Interviewer: How does a binder grip a site made mostly of loops, where greasy leucine, methionine and tryptophan side chains lie among amides and charges that need partners once water is displaced? Our target is a bacterial cysteine hydrolase, and the binder is a 75-residue helical miniprotein.

The target sequence: MNENTALVIIDMQNAMFQELNPVYNGERLLNIINRLIEKARESGALIIFVQHEAGVGKPLERGSVGWKLNSSLHRQEEDLIIEKKTPDSFYKTKLNEVLQQRNIQKLILAGIQTEACVDTTCRGAFSHGYDVMLVKDGHSTWDSTGLTASQIIAHHNNVLRWFADVKDAEEIV

The starting binder: DVEEAIEILRKIYNFLLQLRFPDDEVVADDIAEMTKLFYQMADALKKGDYKKFKELLSEYEKVYNEYEEKVAARQ

Predicted structure:
């Protein structure tokens, strides 16, 4: 990682860690993401938190406890927050503007949910011309529609190789 | 029993979490009420108040049915 790299952390918000139904391997995911944050700081890489907002009354309603970024994240005041209302972190957001202003060429992607916001943002980043790296063990989801979270994660780590270099967090310098 | 109650809450929460896109004003109150009832049910279960949990679940199901009817009418 270097000053032309951005670590983009997607939707690591309290609603995803609700104690009765936390995201699959949520504690491990938090640990991996926090180590990535540490590596990014040491390398001078830009750190961006993408924060999803859902409509009134929903768990991700803007301003709710569920909407807030998880307090276990090693976030600092100077870190950037990009708010979004769709799975695509680029769609109608300031993300691309911020990346261009900082001369970012490479994105490292991690967060929630593997088959939704992570997938969409990965493909969007590729289409916007960025060099994309997906953290293989840095995204997660829930069981859905007859598939386990593990199966969804493994499938996307394979298919997203069309758009990104897929590496374990340990391999990322 | 407690395990069934937990599974019900997991399914409800997954449904509510998947409503991440904005909806129109027609269903906004129903969604807000369903989310409120989920948190109240979760609290009742933590406290072992299963009578309250069942009452709240009945209320949730009524609101869910109204929500579903409104969604169907828009289609």
């Amino acid at each position: 990682m270097n000053e032309n790299t951005a670590l983009v952390i997607i939707d690591m918000q309290n609603a995803m860690f609700q104690e009765l139904n936390p995201v699959y391997n949520g504690e491990r995911l938090l640990n991996i993401i926090n180590r990535l944050i540490e590596k990014a700081r040491e390398s001078g890489a830009l750190i961006i938190f993408v924060q999803h907002e859902a409509g009134v009354g929903k768990p991700l309603e803007r301003g709710s406890v569920g909407w807030k970024l998880n307090s276990s994240l090693h976030r600092q005041e100077e870190d950037l927050i990009i708010e979004k209302k769709t799975p695509d972190s680029f769609y109608k957001t300031k993300l691309n503007e911020v990346l261009q202003q900082r001369n970012i060429q490479k994105l490292i992607l991690a967060g929630i949910q593997t088959e939704a916001c992570v997938d969409t943002t990965c493909r969007g980043a590729f289409s916007h011309g960025y060099d994309v790296m997906l953290v293989k063990d840095g995204h997660s989801t829930w069981d859905s529609t007859g598939l386990t979270a593990s199966q969804i994660i493994a499938h996307h780590n394979n298919v997203l190789r069309w758009f990104a270099d897929v590496k374990d967090a340990e391999e990322i310098v | 029993d407690v395990e069934e109650a937990i599974e019900i809450l997991r399914k409800i929460y997954n449904f509510l979490l998947q409503l991440r896109f904005p909806d129109d004003e027609v269903v906004a109150d129903d969604i807000a009420e369903m989310t409120k009832l989920f948190y109240q049910m979760a609290d009742a279960l933590k406290k072992g108040d299963y009578k309250k949990f069942k009452e709240l679940l009945s209320e949730y199901e009524k609101v869910y049915n109204e929500y579903e009817e409104k969604v169907a009418a828009r289609q």

Designer: Every structure here is a computed model, and every binding outcome a prediction rather than a measurement. Each round makes its swaps in the template, the best binder so far. The starting one has no reliable placement on the target.

Interviewer: Is F38W, in the binder's second helix, favourable or unfavourable for binding?

Designer: Neither; it is predicted to be about neutral. The larger ring rests against the target's Gln18 and Leu20, whereas the phenylalanine could not be placed with confidence. That brings no clear gain, so Phe38 stays.

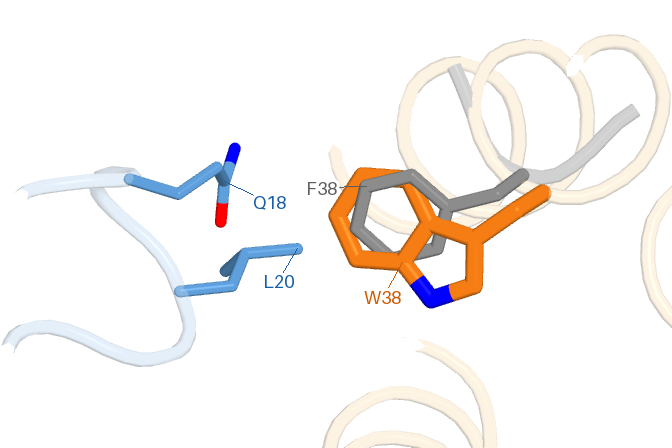
F38W, with the old side chain in gray, the new one in orange, and target residues Gln18 and Leu20 in blue. These views use one predicted model apiece and draw its polar contacts as dashes; only those that persist from model to model count as bonds in the text.

Interviewer: Is binding lower or higher after R20Y, in the first helix?

Designer: Essentially the same, by prediction. Trading a flexible positive side chain for an aromatic one leaves the binder's position uncertain, and the template keeps Arg20.

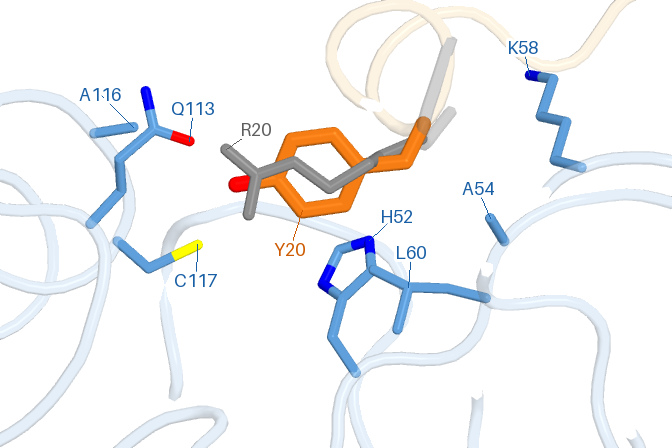
R20Y among target residues including His52, Leu60 and Gln113.

Interviewer: If the N14Q variant were built, would it beat the template?

Designer: Probably not; they are expected to be even. The amide on this first-helix residue reaches one carbon farther, but neither version docks convincingly.

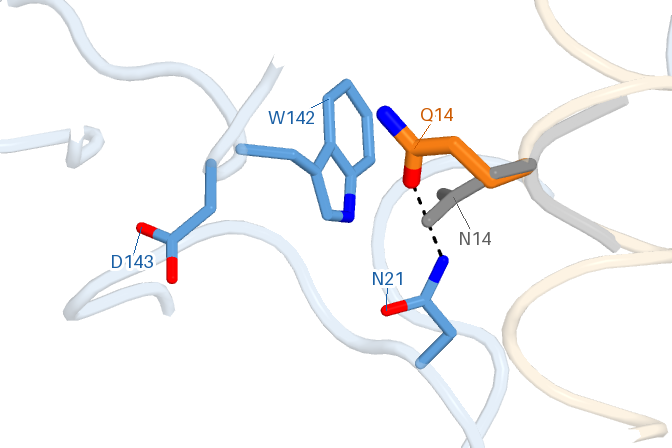
N14Q with the target's Asn21, Trp142 and Asp143.

Interviewer: Give me a call on L17I: keep, cut, or indifferent?

Designer: Indifferent; predicted binding is flat. The side chain's branch moves closer to the backbone of the first helix, with no dependable contacts before or after. Leu17 stays.

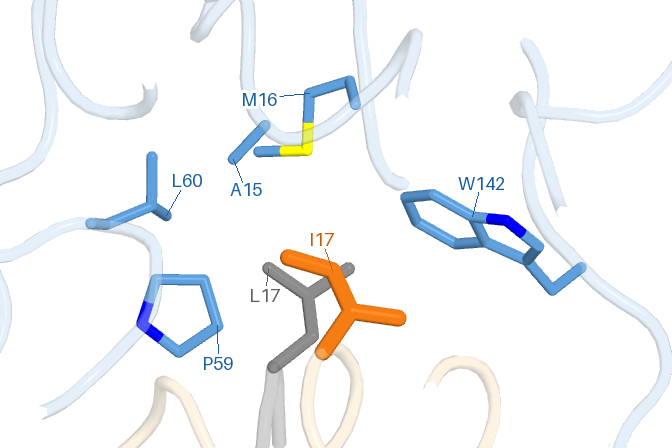
L17I near the target's Met16, Leu60 and Trp142.

Interviewer: In which direction does D29P push binding?

Designer: Nowhere much, in the models. Proline removes a negative charge and restricts the backbone in the second helix, but makes no consistent contact with the target. The template is unchanged.

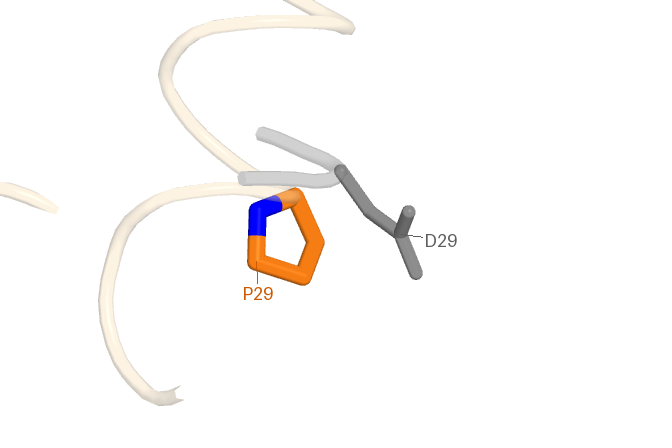
D29P, with no target residue close enough to draw.

Interviewer: Is F38Y harmful or helpful?

Designer: Neither, going by the prediction. Tyrosine adds a hydroxyl to the ring, and it both touches and hydrogen-bonds to the target's Gln18. A plausible hydrogen bond need not improve a design, and this swap is left behind.

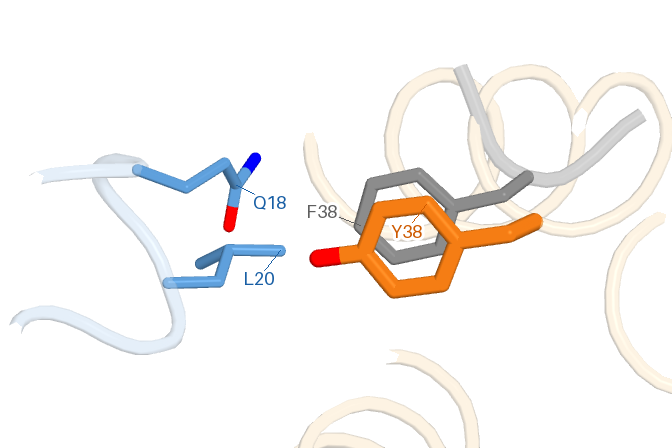
F38Y beside the target's Gln18 and Leu20.

Interviewer: Would you call A28M favourable or unfavourable?

Designer: It looks neutral in the models. A longer nonpolar side chain on the second helix leaves the docking unresolved, so the starting binder remains the template.

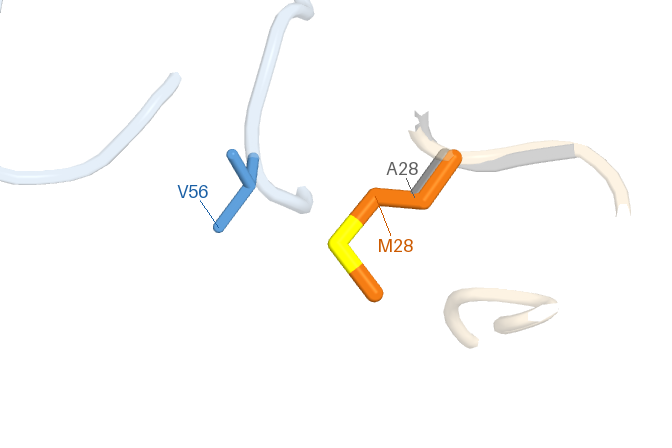
A28M near the target's Val56.

Interviewer: Does binding end up lower or higher with Y13A?

Designer: Higher, as predicted, and this becomes the template. With tyrosine the binder had no settled position; now Ala13, in the first helix, sits against the target's Asn21. My inference is that the bulky ring kept the helix away, while a methyl group lets it approach.

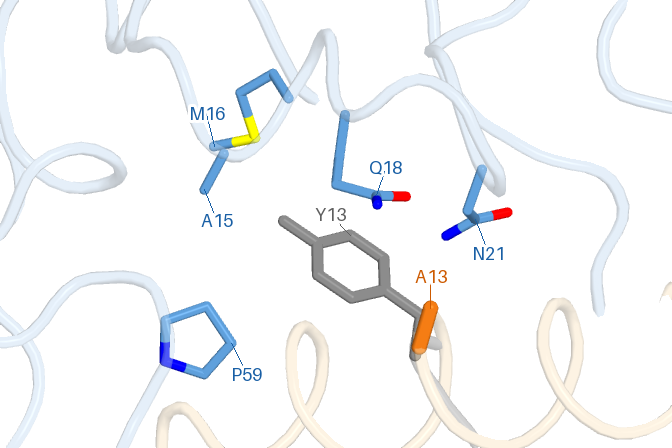
Y13A with target residues including Met16, Gln18 and Asn21.

Interviewer: Suppose F38W were built on this template. Would it come out ahead?

Designer: Probably not; it is predicted to fall short. The binder's Phe38 now touches the target's Leu20. Tryptophan keeps that contact and adds the target's Gln18, so the contacts alone don't explain the loss. Its bulk may fit poorly in this arrangement. A swap that is neutral in one background can be costly in another.

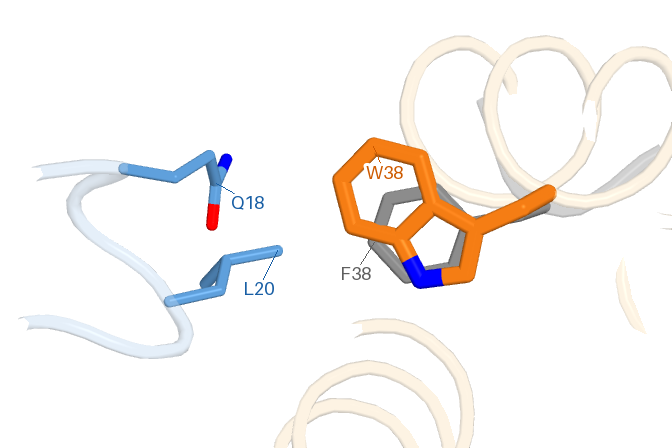
F38W alongside the target's Gln18 and Leu20.

Interviewer: What about N14D together with D23E: keep, cut, or indifferent?

Designer: Cut; predicted binding worsens sharply. In the template, Asn14 hydrogen-bonds to the target's Asn21, while Asp23, in the binder's loop, touches the target's Gly55 and forms a salt bridge with its Lys58. The variant no longer docks reliably. Aspartate at 14 lacks the amide's hydrogen-bond donor, and glutamate at 23 carries the charge farther out. Either or both could be responsible.

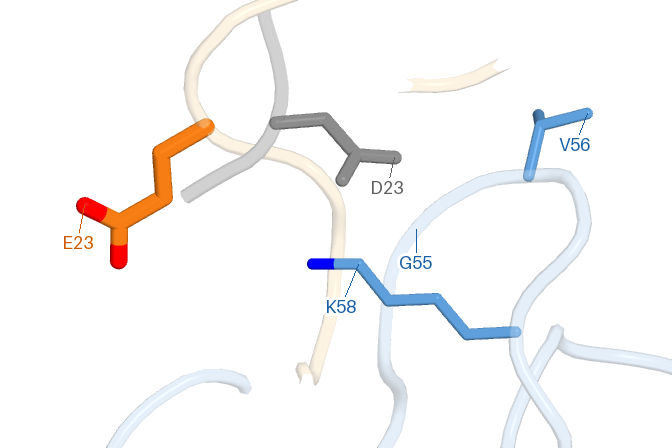
D23E, with the variant laid onto the earlier design's pose, near the target's Gly55, Val56 and Lys58.

Interviewer: Which way does N14Q move binding on this template?

Designer: Downward, in the prediction. Like asparagine, Gln14 hydrogen-bonds to the target's Asn21, and it also reaches the target's Trp142. No lost contact accounts for the drop, though the longer, more flexible side chain may pay more to hold the same bond.

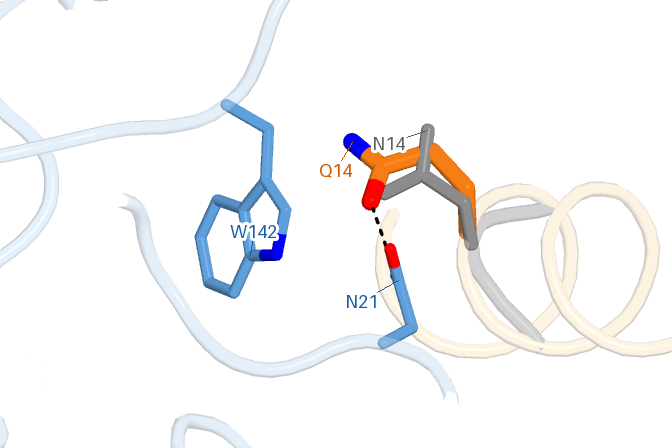
N14Q with the target's Asn21 and Trp142.

Interviewer: And N14V, harmful or helpful?

Designer: Very harmful, the models suggest. Valine's side chain cannot hydrogen-bond to the target's Asn21, its branching suits helices poorly, and the binder's placement becomes uncertain. Taken with the other swaps here, this points to a preference for a short, neutral amide, so Asn14 stays.

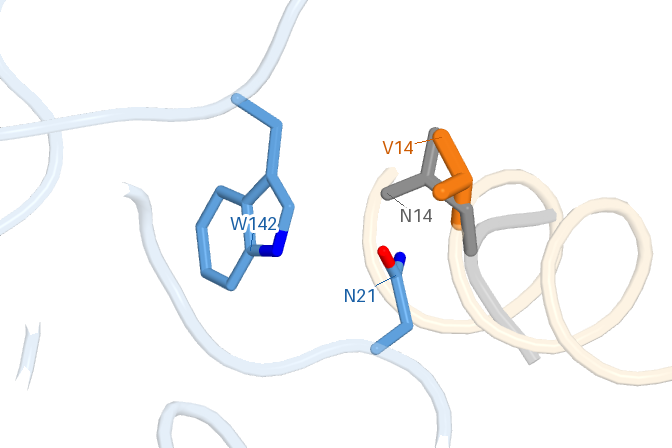
N14V near the target's Asn21 and Trp142.

Interviewer: Is D23G favourable or unfavourable?

Designer: Unfavourable for predicted binding. Glycine gives up the contact with the target's Gly55 and the salt bridge to its Lys58. Farther away, the binder's Asn14 loses its hydrogen bond to target Asn21, and its Phe38 leaves target Leu20. Removing the charge, or loosening the loop, may shift the whole binder.

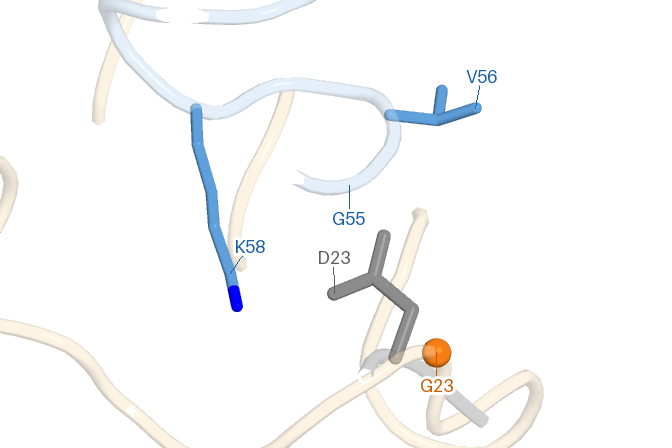
D23G beside the target's Gly55, Val56 and Lys58.

Interviewer: Is binding lower or higher after D23H plus A42I?

Designer: Much lower, by prediction, with no trustworthy docking. Histidine cannot supply the negative charge that paired with the target's Lys58. In the second helix, Ala42 only grazes the target's Leu20, and isoleucine might crowd that spot. The effects can't be separated, and neither swap is carried forward.

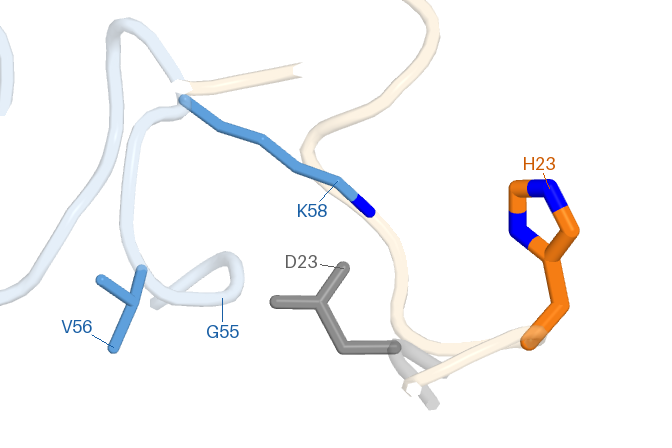
D23H, with the variant laid onto the earlier design's pose, beside the target's Gly55, Val56 and Lys58.

Interviewer: Assuming the L9A variant were built, would it outdo the template?

Designer: Most likely, yes, and by a large predicted margin. Leu9, in the first helix, lies against the target's Leu20, which alanine hardly reaches. Yet the second helix gains contacts, Thr35 with target Pro59 and Phe38 with target Gln18. The leucine may have been propping the surfaces apart. The template now carries Y13A and L9A.

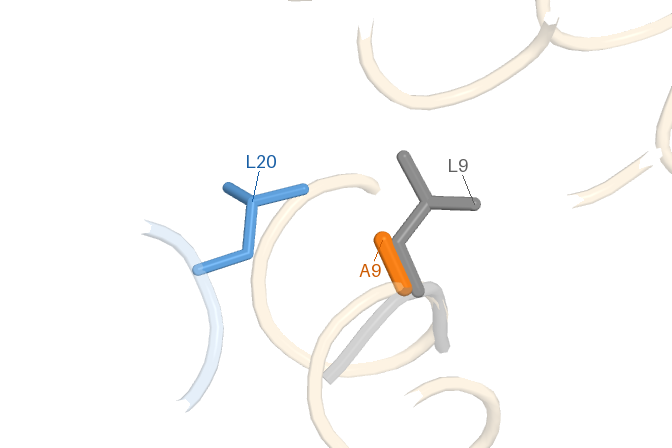
L9A next to the target's Leu20.

Interviewer: Your call on F15L with P22V: keep, cut, or indifferent?

Designer: Keep; predicted binding improves, and both join the template. Position 15, in the first helix, has no persistent target contact either way. Neither does Pro22 in the loop, but Val22 makes a backbone hydrogen bond to the target's Lys58, possibly because replacing proline frees the backbone and restores its NH.

The interface also rearranges. The binder's Arg20 gains contact with target Met16, His52 and Leu60. Meanwhile its Leu16 leaves target Pro59, its Leu17 leaves target Leu60, and its Phe21 loses a backbone hydrogen bond to target Lys58. Since the swaps come together, neither can take the credit alone.

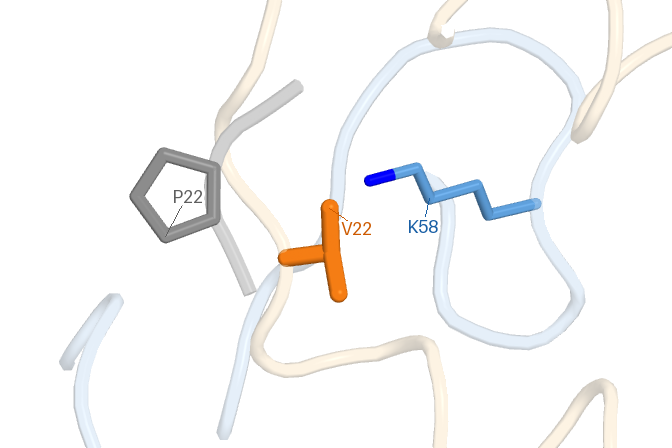
P22V with the target's Lys58.

Interviewer: In which direction do I31R and A32Y together push binding?

Designer: Steeply downward, in the models, so the template stands. On the second helix, Ile31 rests against the target's Lys58 and Ala32 against its Gly57; after the swaps, the binder has no dependable position. Arginine could repel the lysine, and tyrosine could be too large so near the target's backbone, but either might dominate.

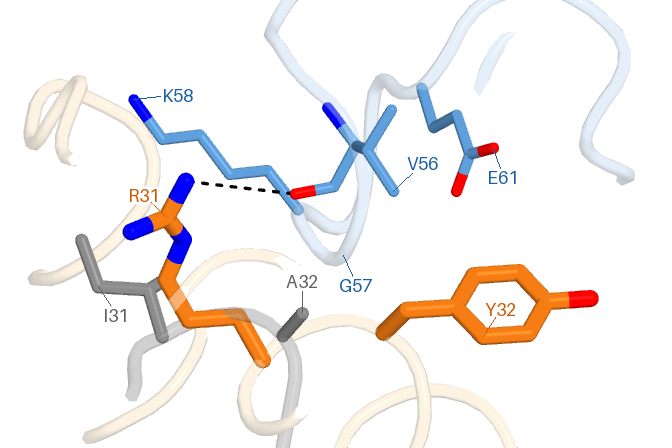
I31R and A32Y with the target's Val56, Gly57, Lys58 and Glu61.

Interviewer: Which design comes out best overall?

Designer: The one carrying L9A, Y13A, F15L and P22V. It is predicted to bind far better than the starting binder, with a confidently modelled interface.

Its sequence: DVEEAIEIARKIANLLLQLRFVDDEVVADDIAEMTKLFYQMADALKKGDYKKFKELLSEYEKVYNEYEEKVAARQ

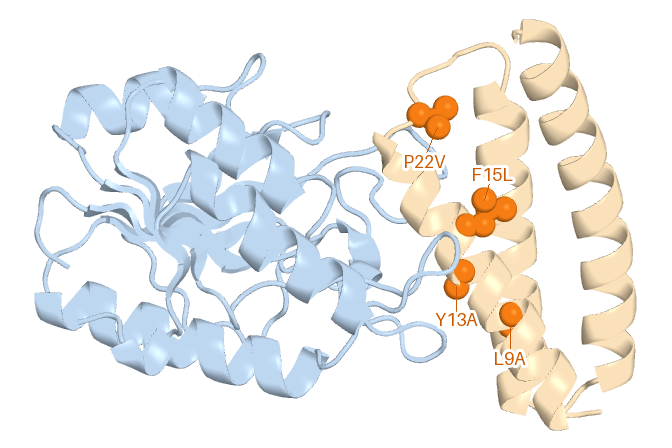
The whole final complex, with the target in pale blue, the binder in pale orange, and side chains that differ from the start as orange spheres.

Interviewer: So what does this target want from a binder?

Designer: The predictions favour a first helix with small side chains at 9 and 13, near the target's Leu20 and Asn21. The binder's Arg10 lies against both of those residues, and its Asn14 supplies a short amide for hydrogen bonding to Asn21.

Farther along, larger side chains provide the packing: Leu17 meets target Met16 and Trp142, and Phe21 meets target His52, Pro87, Ala116 and Cys117. The binder's Arg20 lies along target Met16, His52 and Leu60, and joins the binder's Gln18 in hydrogen-bonding to target Gln113. These are modelled contacts, and the rounds don't establish that those side chains are optimal.

The target's stretch from Gly57 to Pro59 is held by the backbone of the binder's Val22 and by its compact, uncharged Ile31, Ala32 and Thr35. The binder's Phe38 covers target Gln18 and Leu20. Asp23 is worth retaining, since every variant replacing it fares worse, although its salt bridge is not among the final contacts.

Once the binder is seated, the predictions disfavour lengthening or removing the amide at 14, enlarging 38 to tryptophan, and pairing arginine at 31 with tyrosine at 32. They favour making room on the first helix while preserving the polar contact beside it.